Engineer: The target is an SCP2 domain-containing protein from Pseudomonadota.

Target sequence: MSLHPELAEHIEQAFPGRLAAPPQVAQDALTLILDNGVMLTVHYAAEDAYSLRWRTGLGPDAAEMGIDTAPTHPELATAPNHLHLDDGRVVPDPVTRVGANAAANLAALVEALLHDPLMKDKTA

Starting nanobody sequence: EVQLVESGGGVVQPGGSLRLSCAASGFTISEYSMYWYRQAAGIERELIASINRDGHIYYVDSVKGRFTISRDNSENTMYLQMNSLRAEDTGLYYCAKLDLEAVKNLAKDTDGLLVWGQGTLVTVSS

The predicted pose of the binder on its target:
Amino acid sequence: MSLHPELAEHIEQAFPGRLAAPPQVAQDALTLILDNGVMLTVHYAAEDAYSLRWRTGLGPDAAEMGIDTAPTHPELATAPNHLHLDDGRVVPDPVTRVGANAAANLAALVEALLHDPLMKDKTA
Amino acid sequence: EVQLVESGGGVVQPGGSLRLSCAASGFTISEYSMYWYRQAAGIERELIASINRDGHIYYVDSVKGRFTISRDNSENTMYLQMNSLRAEDTGLYYCAKLDLEAVKNLAKDTDGLLVWGQGTLVTVSS
Repeated sequence: MSLHPELAEHIEQAFPGRLAAPPQVAQDALTLILDNGVMLTVHYAAEDAYSLRWRTGLGPDAAEMGIDTAPTHPELATAPNHLHLDDGRVVPDPVTRVGANAAANLAALVEALLHDPLMKDKTA
Repeated sequence: EVQLVESGGGVVQPGGSLRLSCAASGFTISEYSMYWYRQAAGIERELIASINRDGHIYYVDSVKGRFTISRDNSENTMYLQMNSLRAEDTGLYYCAKLDLEAVKNLAKDTDGLLVWGQGTLVTVSS
């Protein structure tokens, strides 16, 4: 049973007018396009297993970033979840909490991306 | 065939104004999110303004208060009114349309998510 249809509905209700297209729910993914040009691809398998990747624009040269829960960076304060920056660095996740409500985590990320797609304020 | 044709570019002094037009054919402009991008020499194209299907508008901070996006659905045309122009606004201005079919068929490659016009050149110089 996929979380993505419920997440899509929640985001539409939480951010009226801020989506450039209706959320696209396909197979095991959710795609959101924000009005500032961010495209966010959501793979949310469980409260402790997710990959949230985004492009900062819709053009061919957009930066790509993401948050995921792979246990590949145990040294980080927020492990297992961590943030991949556009320059390839991996830093503590400033947005999501493993085990938190999926809709709350996703809404927090969408809010951050509407303000600061590169996460500069949160990772300065 | 979907086509976007920009016009209205030119040479203008700092502080001046220009109005760009984006005439659309092959689709109804009000049914899609539409965008203005610009590209300065040696820089990647950057989004500067968008208007979505329900009329919600977004501007980047660098143009907010100076530029106004609008559309005229009866003319199937989008506009960008640019006031208080600065030297750093010089560049090639593109309109673009979101391609929802490309979004639905998402692979990792995002090269086809927008349909682009040919661009219109804006030069702000003394």

Analyst: Every structure and binding effect here, however plausible, is computed rather than measured.

Engineer: Numbering each chain sequentially, the first step is H56E/L100Q/V103E/L106Y, in the binder's CDR2 and CDR3. What happens?

Analyst: Computed binding goes down sharply. In the starting design, H56 hydrogen-bonds to the target's G17 backbone and D35, while L100, V103 and L106 touch target A21, I33 and T31, respectively. The variant cannot be placed reliably. Glutamates beside acidic D35 and nonpolar I33 are plausible liabilities, but no single replacement can be blamed.

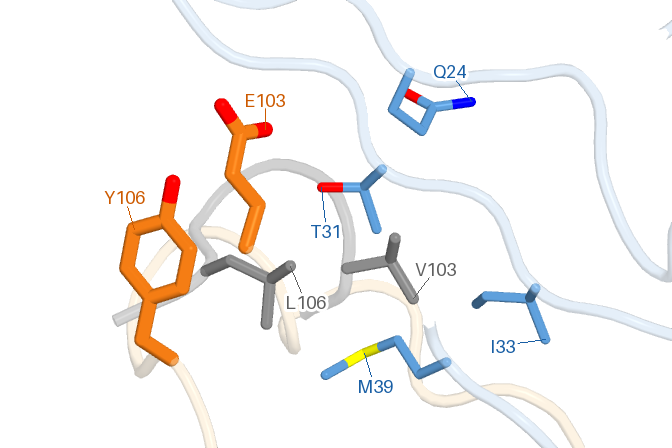
V103E/L106Y overlaid on the earlier pose near target Q24, T31, I33 and M39, with old side chains gray, new ones orange and target residues blue. Throughout, dashed lines are the polar contacts of just the one model drawn; the text goes by what most predictions agree on, which may be fewer bonds.

Engineer: What about I57T in CDR2?

Analyst: Predicted binding is essentially unchanged, so the starting design remains the incumbent. I57 has no lasting contact, and threonine only grazes target D35, suggesting that this side chain contributes little.

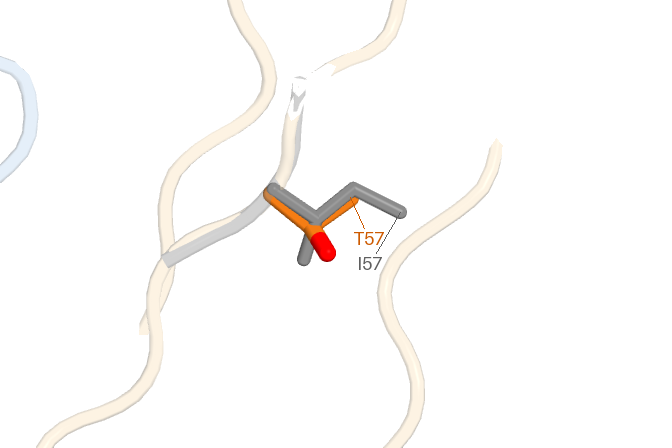
I57T, with no target residue near enough to draw.

Engineer: And K104L/L113S, both in CDR3?

Analyst: The pair is computed to be unfavorable. Leucine at 104 rests against target Q24, as lysine does. Serine at 113 trades target M39 for L58, while binder V103 picks up M39 and binder Y37 hydrogen-bonds to the L58 backbone. Losing leucine's nonpolar bulk at 113 may outweigh those gains, though the replacements are not separated.

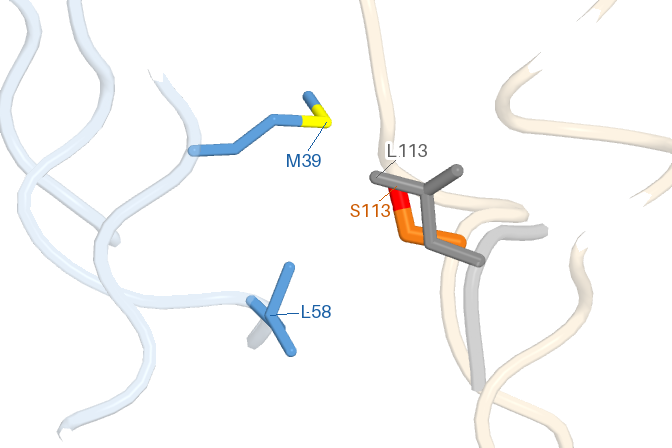
L113S with target M39 and L58.

Engineer: How does L98M/K108L fare in the same loop?

Analyst: It is predicted to bind far more weakly. L98 lies against target A20 and I33, whereas methionine keeps only I33. Position 108 makes no steady contact either way. Branched leucine may fill this nonpolar patch better, but K108L could share the blame.

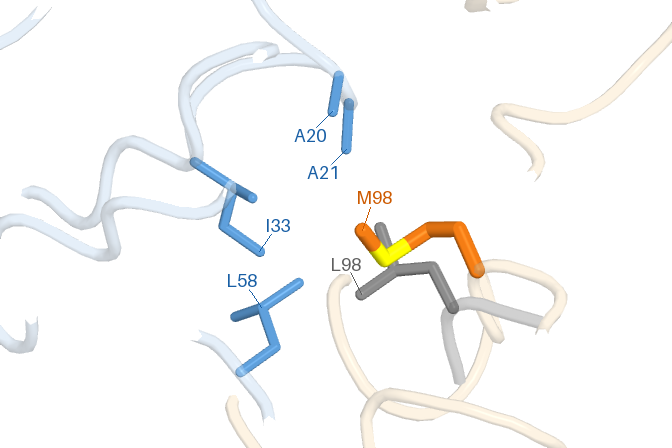
L98M with target A20, A21, I33 and L58.

Engineer: What does Y58L do in CDR2?

Analyst: It is predicted to destabilize the complex. Leucine still meets target D35 and N36, and binder L113 gains contact with target L58, so the contacts alone don't explain the decline. Perhaps tyrosine's flat ring and hydroxyl suit this polar loop better.

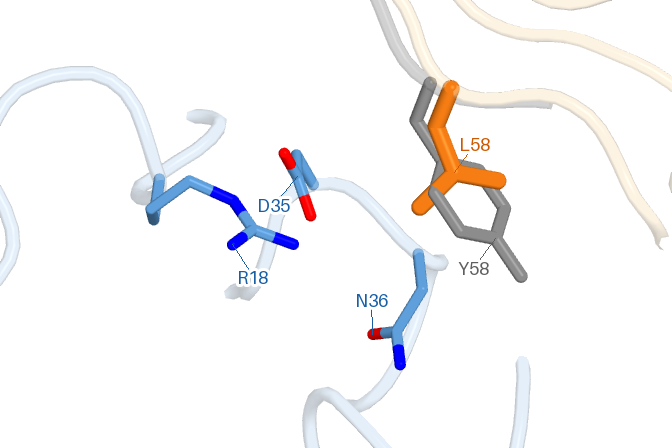
Y58L with target R18, D35 and N36.

Engineer: Next is L106I/L114I, exchanging CDR3 leucines for their isomer.

Analyst: Computed binding goes down. Position 106 moves from target T31 to M39, while 114 stays against target L58. Isoleucine branches closer to the backbone, so shape probably matters as well as hydrophobicity at one or both sites.

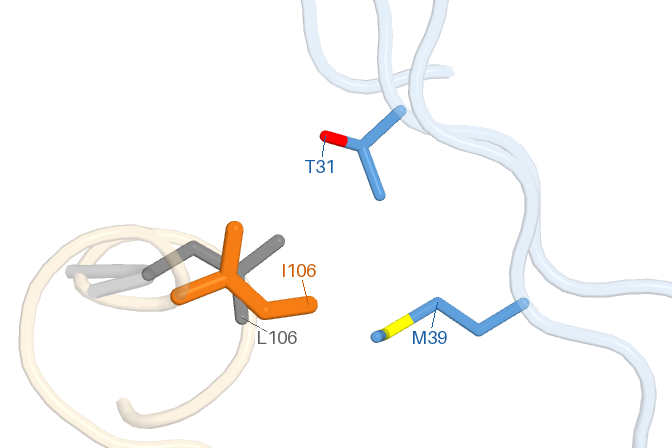
L106I with target T31 and M39.

Engineer: What about H56Q alone, in CDR2?

Analyst: That variant is predicted to bind more weakly. Histidine hydrogen-bonds to the target's G17 backbone and D35 and leans on G17 and R18, but glutamine merely brushes them. Binder S33, L47 and Y58 also lose packing against target A20, N36 and D35, respectively. The rigid ring may help seat the surrounding surface.

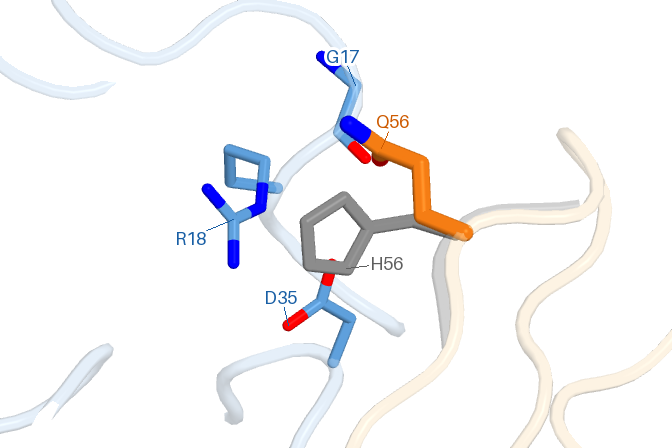
H56Q near target G17, R18 and D35, with the old binder overlaid on the new pose.

Engineer: The next step is E31S/S33T/K104E/A107F, across CDR1 and CDR3.

Analyst: It is computed to be favorable and becomes the incumbent. Where alanine has no steady contact, F107 lies against the target strand at Q24, V25 and A26. Position 33 gives up its hydrogen bond and packing with target A20 to meet D35. E104 only skims target Q24, and position 31 stays out of contact.

The pose shifts too. Binder Y37 gains a hydrogen bond to the target's L58 backbone and binder N52 to D35, while binder L47, H56 and Y58 lose some packing. An aromatic ring covering the strand is an appealing explanation, but the credit belongs to the whole set.

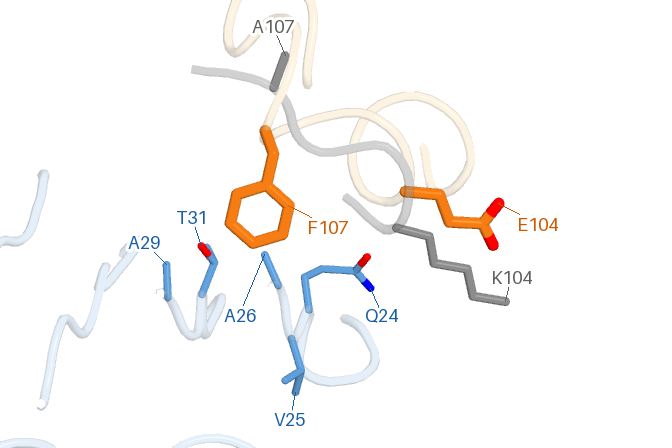
A107F/K104E near target Q24, V25, A26 and T31, with the old binder overlaid on the new pose.

Engineer: On that background, what does L100N/K108E do in CDR3?

Analyst: Computed binding goes down, and the incumbent stays. Asparagine loses leucine's contact with target A21, and 108 remains unengaged. Binder T33 moves from target D35 back to A20, and the new hydrogen bonds from binder Y37 and N52 disappear. Partly undoing the previous rearrangement may be the cost.

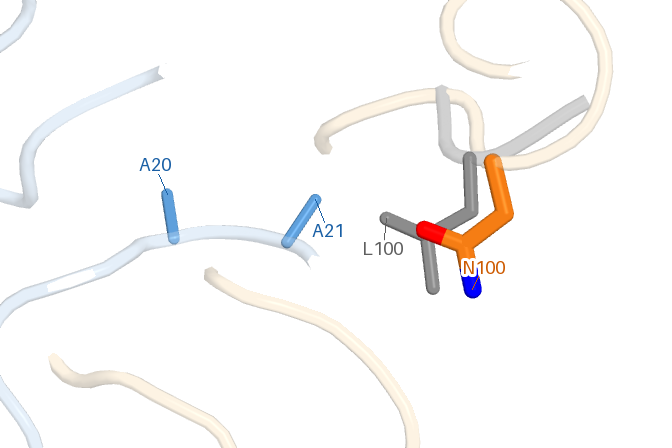
L100N with target A20 and A21.

Engineer: And I29F/L100N, which pairs the same asparagine with a CDR1 replacement?

Analyst: This combination is predicted to bind more tightly, and both replacements carry forward. Contact with target A21 is again lost, so it appears dispensable. Neither residue at 29 steadily touches the target, while binder Y37 moves its hydrogen bond from the backbone of target L58 to that of G57. The contacts offer no clear cause, though F29 might influence loop shape.

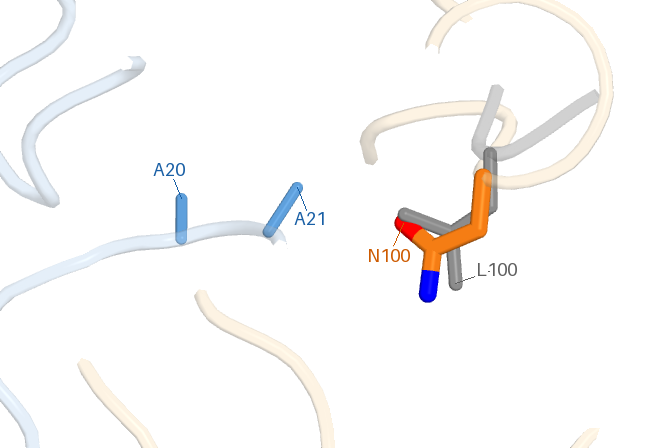
L100N beside target A20 and A21.

Engineer: What comes of K108E/G112E in CDR3?

Analyst: It is predicted to destabilize the complex greatly. Neither position holds a target contact before or after, yet binder Y37 lets go of target G57 and binder T33 slips from D35 to A20. Binder L113 gains packing on target M39 and L58, apparently without compensating. The added negative charge or the loss of glycine's flexibility could be disturbing the loop.

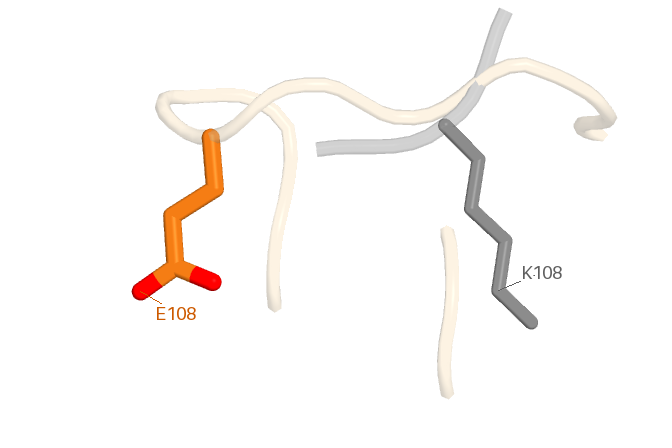
K108E, with the old binder overlaid on the new pose and no target residue near enough to draw.

Engineer: How about I57T/E104K/L113F/L114Y, in CDR2 and CDR3?

Analyst: The set is computed to be strongly unfavorable. In the incumbent, L114 rests on target L58, L113 and E104 lightly touch target M39 and Q24, and I57 is unengaged. The variant has no dependable pose, so crowding by the aromatic rings at 113 and 114 is only a guess.

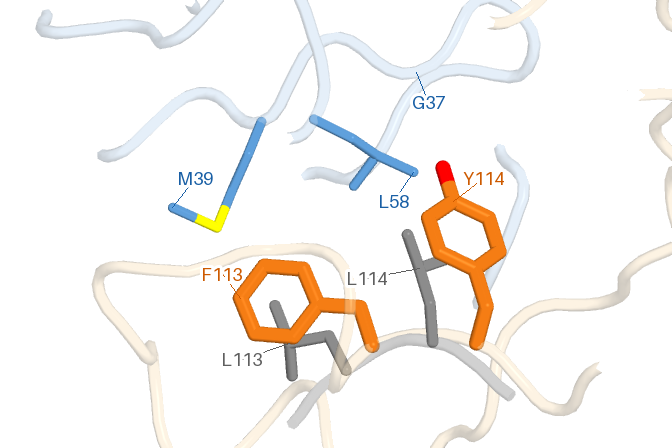
L113F/L114Y with target G37, M39 and L58.

Engineer: And H56R/Y58F/E104R/G112E, in the same loops?

Analyst: Computed binding goes down steeply, and no trustworthy arrangement emerges. The step alters H56, which sits against target R18, and Y58, which meets target N36 and P117. Arginine beside R18 could be repelled, but G112E also appears in an earlier large decline, so the cause is unresolved.

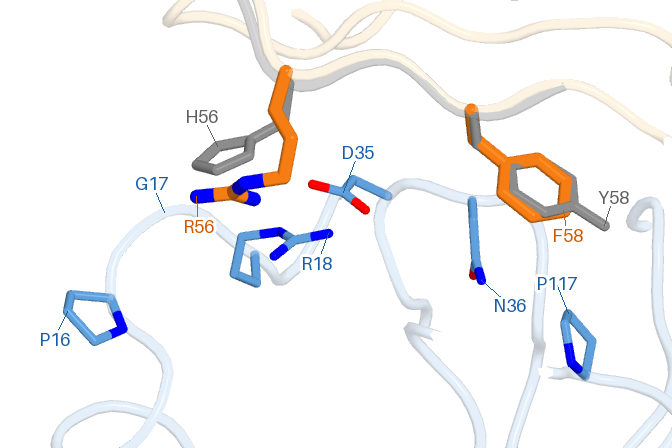
H56R/Y58F overlaid on the earlier pose near target G17, R18, D35, N36 and P117.

Engineer: What does K108E do by itself?

Analyst: Computed binding holds about level, so the incumbent keeps K108. The position still has no steady partner, and binder L106 takes over target I33 from binder V103. This points to G112E as the damaging part of K108E/G112E, at least in that pairing. The variant also differs from the unfavorable L100N/K108E design only by I29F, which suggests that F29 helps indirectly.

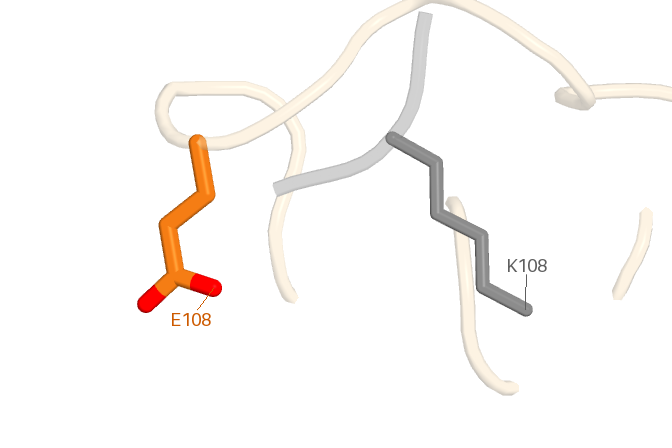
K108E, with the old binder laid onto the new pose and no target residue within drawing range.

Engineer: Next is T33S/H56R, in CDR1 and CDR2.

Analyst: It is predicted to bind much more weakly. The incumbent's T33 and H56 contact target D35 and R18, respectively, while the variant's placement is too uncertain to describe. Serine at 33 is compatible with the starting pose, so suspicion falls on putting arginine next to R18, although that replacement is not isolated.

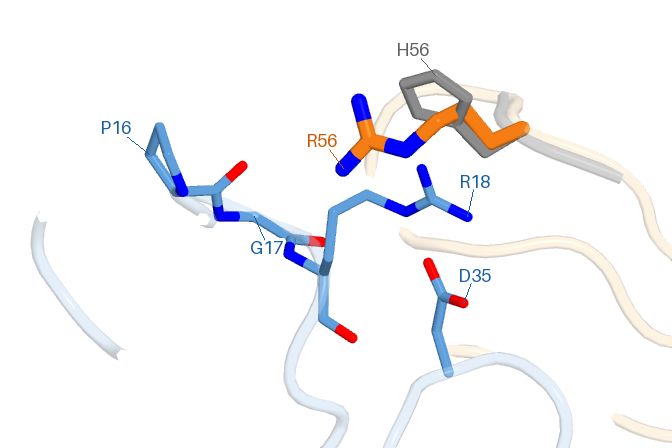
H56R overlaid on the earlier pose near target P16, G17, R18 and D35.

Engineer: What about S50I/L98F/L106D/T110S, across CDR2 and CDR3?

Analyst: Together they are predicted to destabilize the complex severely, leaving no reliable pose. Isoleucine lacks the hydroxyl of S50, which hydrogen-bonds to the target's D35 backbone. Phenylalanine may overfill L98's place at target A20 and I33, and aspartate puts charge where L106 covers target Q24 and T31. T110 has no steady contact to lose. Several of these changes could contribute.

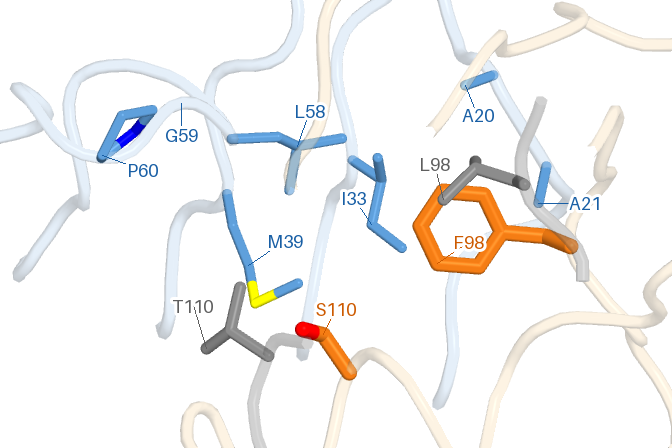
L98F/T110S with target A20, I33, M39 and L58 among the residues drawn.

Engineer: And Y32D in CDR1?

Analyst: Computed binding goes up, making this the incumbent. Neither tyrosine nor aspartate keeps contact with the target, so the benefit is presumably indirect. Binder Y37 now hydrogen-bonds to the backbone of target L58 and G59 instead of G57. Binder L98 reaches target L58, and binder L47 leaves G57. The binder may sit better against that loop, though the contacts don't show why aspartate causes this.

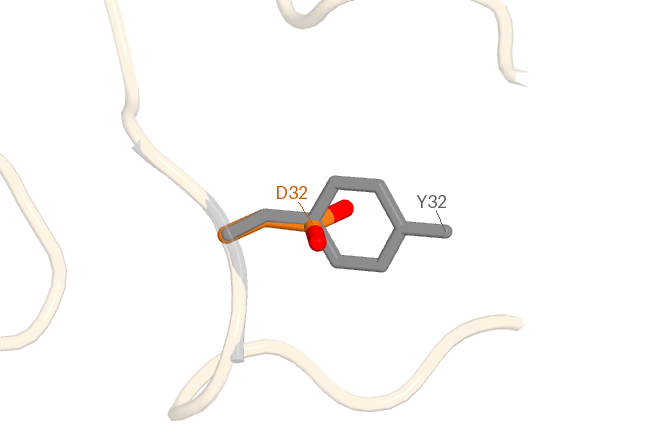
Y32D, with no target residue close enough to show.

Engineer: Which design comes out best overall?

Analyst: The one carrying I29F/E31S/Y32D/S33T/L100N/K104E/A107F. It is predicted to bind far more tightly than the start, with a confidently modelled interface.

Final sequence: EVQLVESGGGVVQPGGSLRLSCAASGFTFSSDTMYWYRQAAGIERELIASINRDGHIYYVDSVKGRFTISRDNSENTMYLQMNSLRAEDTGLYYCAKLDNEAVENLFKDTDGLLVWGQGTLVTVSS

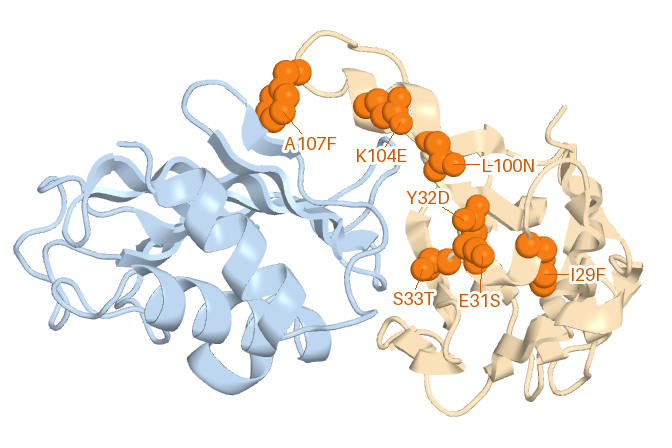
The final complex, with the target pale blue, the binder pale orange and side chains that differ from the start as orange spheres.

Engineer: What does this target want from a binder?

Analyst: The predictions favor nonpolar CDR3 side chains over the target's strands: L98 and V103 at I33, L106 at Q24 and T31, and aromatic F107 at Q24, A26 and T31. Binder Y35, L98 and L114 gather around target L58, while framework Y37 hydrogen-bonds to that loop's backbone.

Around target D35, they favor small polar residues, with binder T33 packing there and S50 and N52 supplying hydrogen bonds. Rings are preferred nearby, with binder H56 against target R18 and binder Y58 against N36 and P117. Single replacements support both preferences. In the framework, binder D61 forms a salt bridge with target K120.

Away from direct contact, the predictions favor D32, probably F29, and keeping G112. They disfavor glutamine at 56 and leucine at 58. Less certainly, because the evidence comes from combined replacements, they argue against charged side chains at 56, 103 or 106 and against reshaping the leucines at 98, 106, 113 and 114.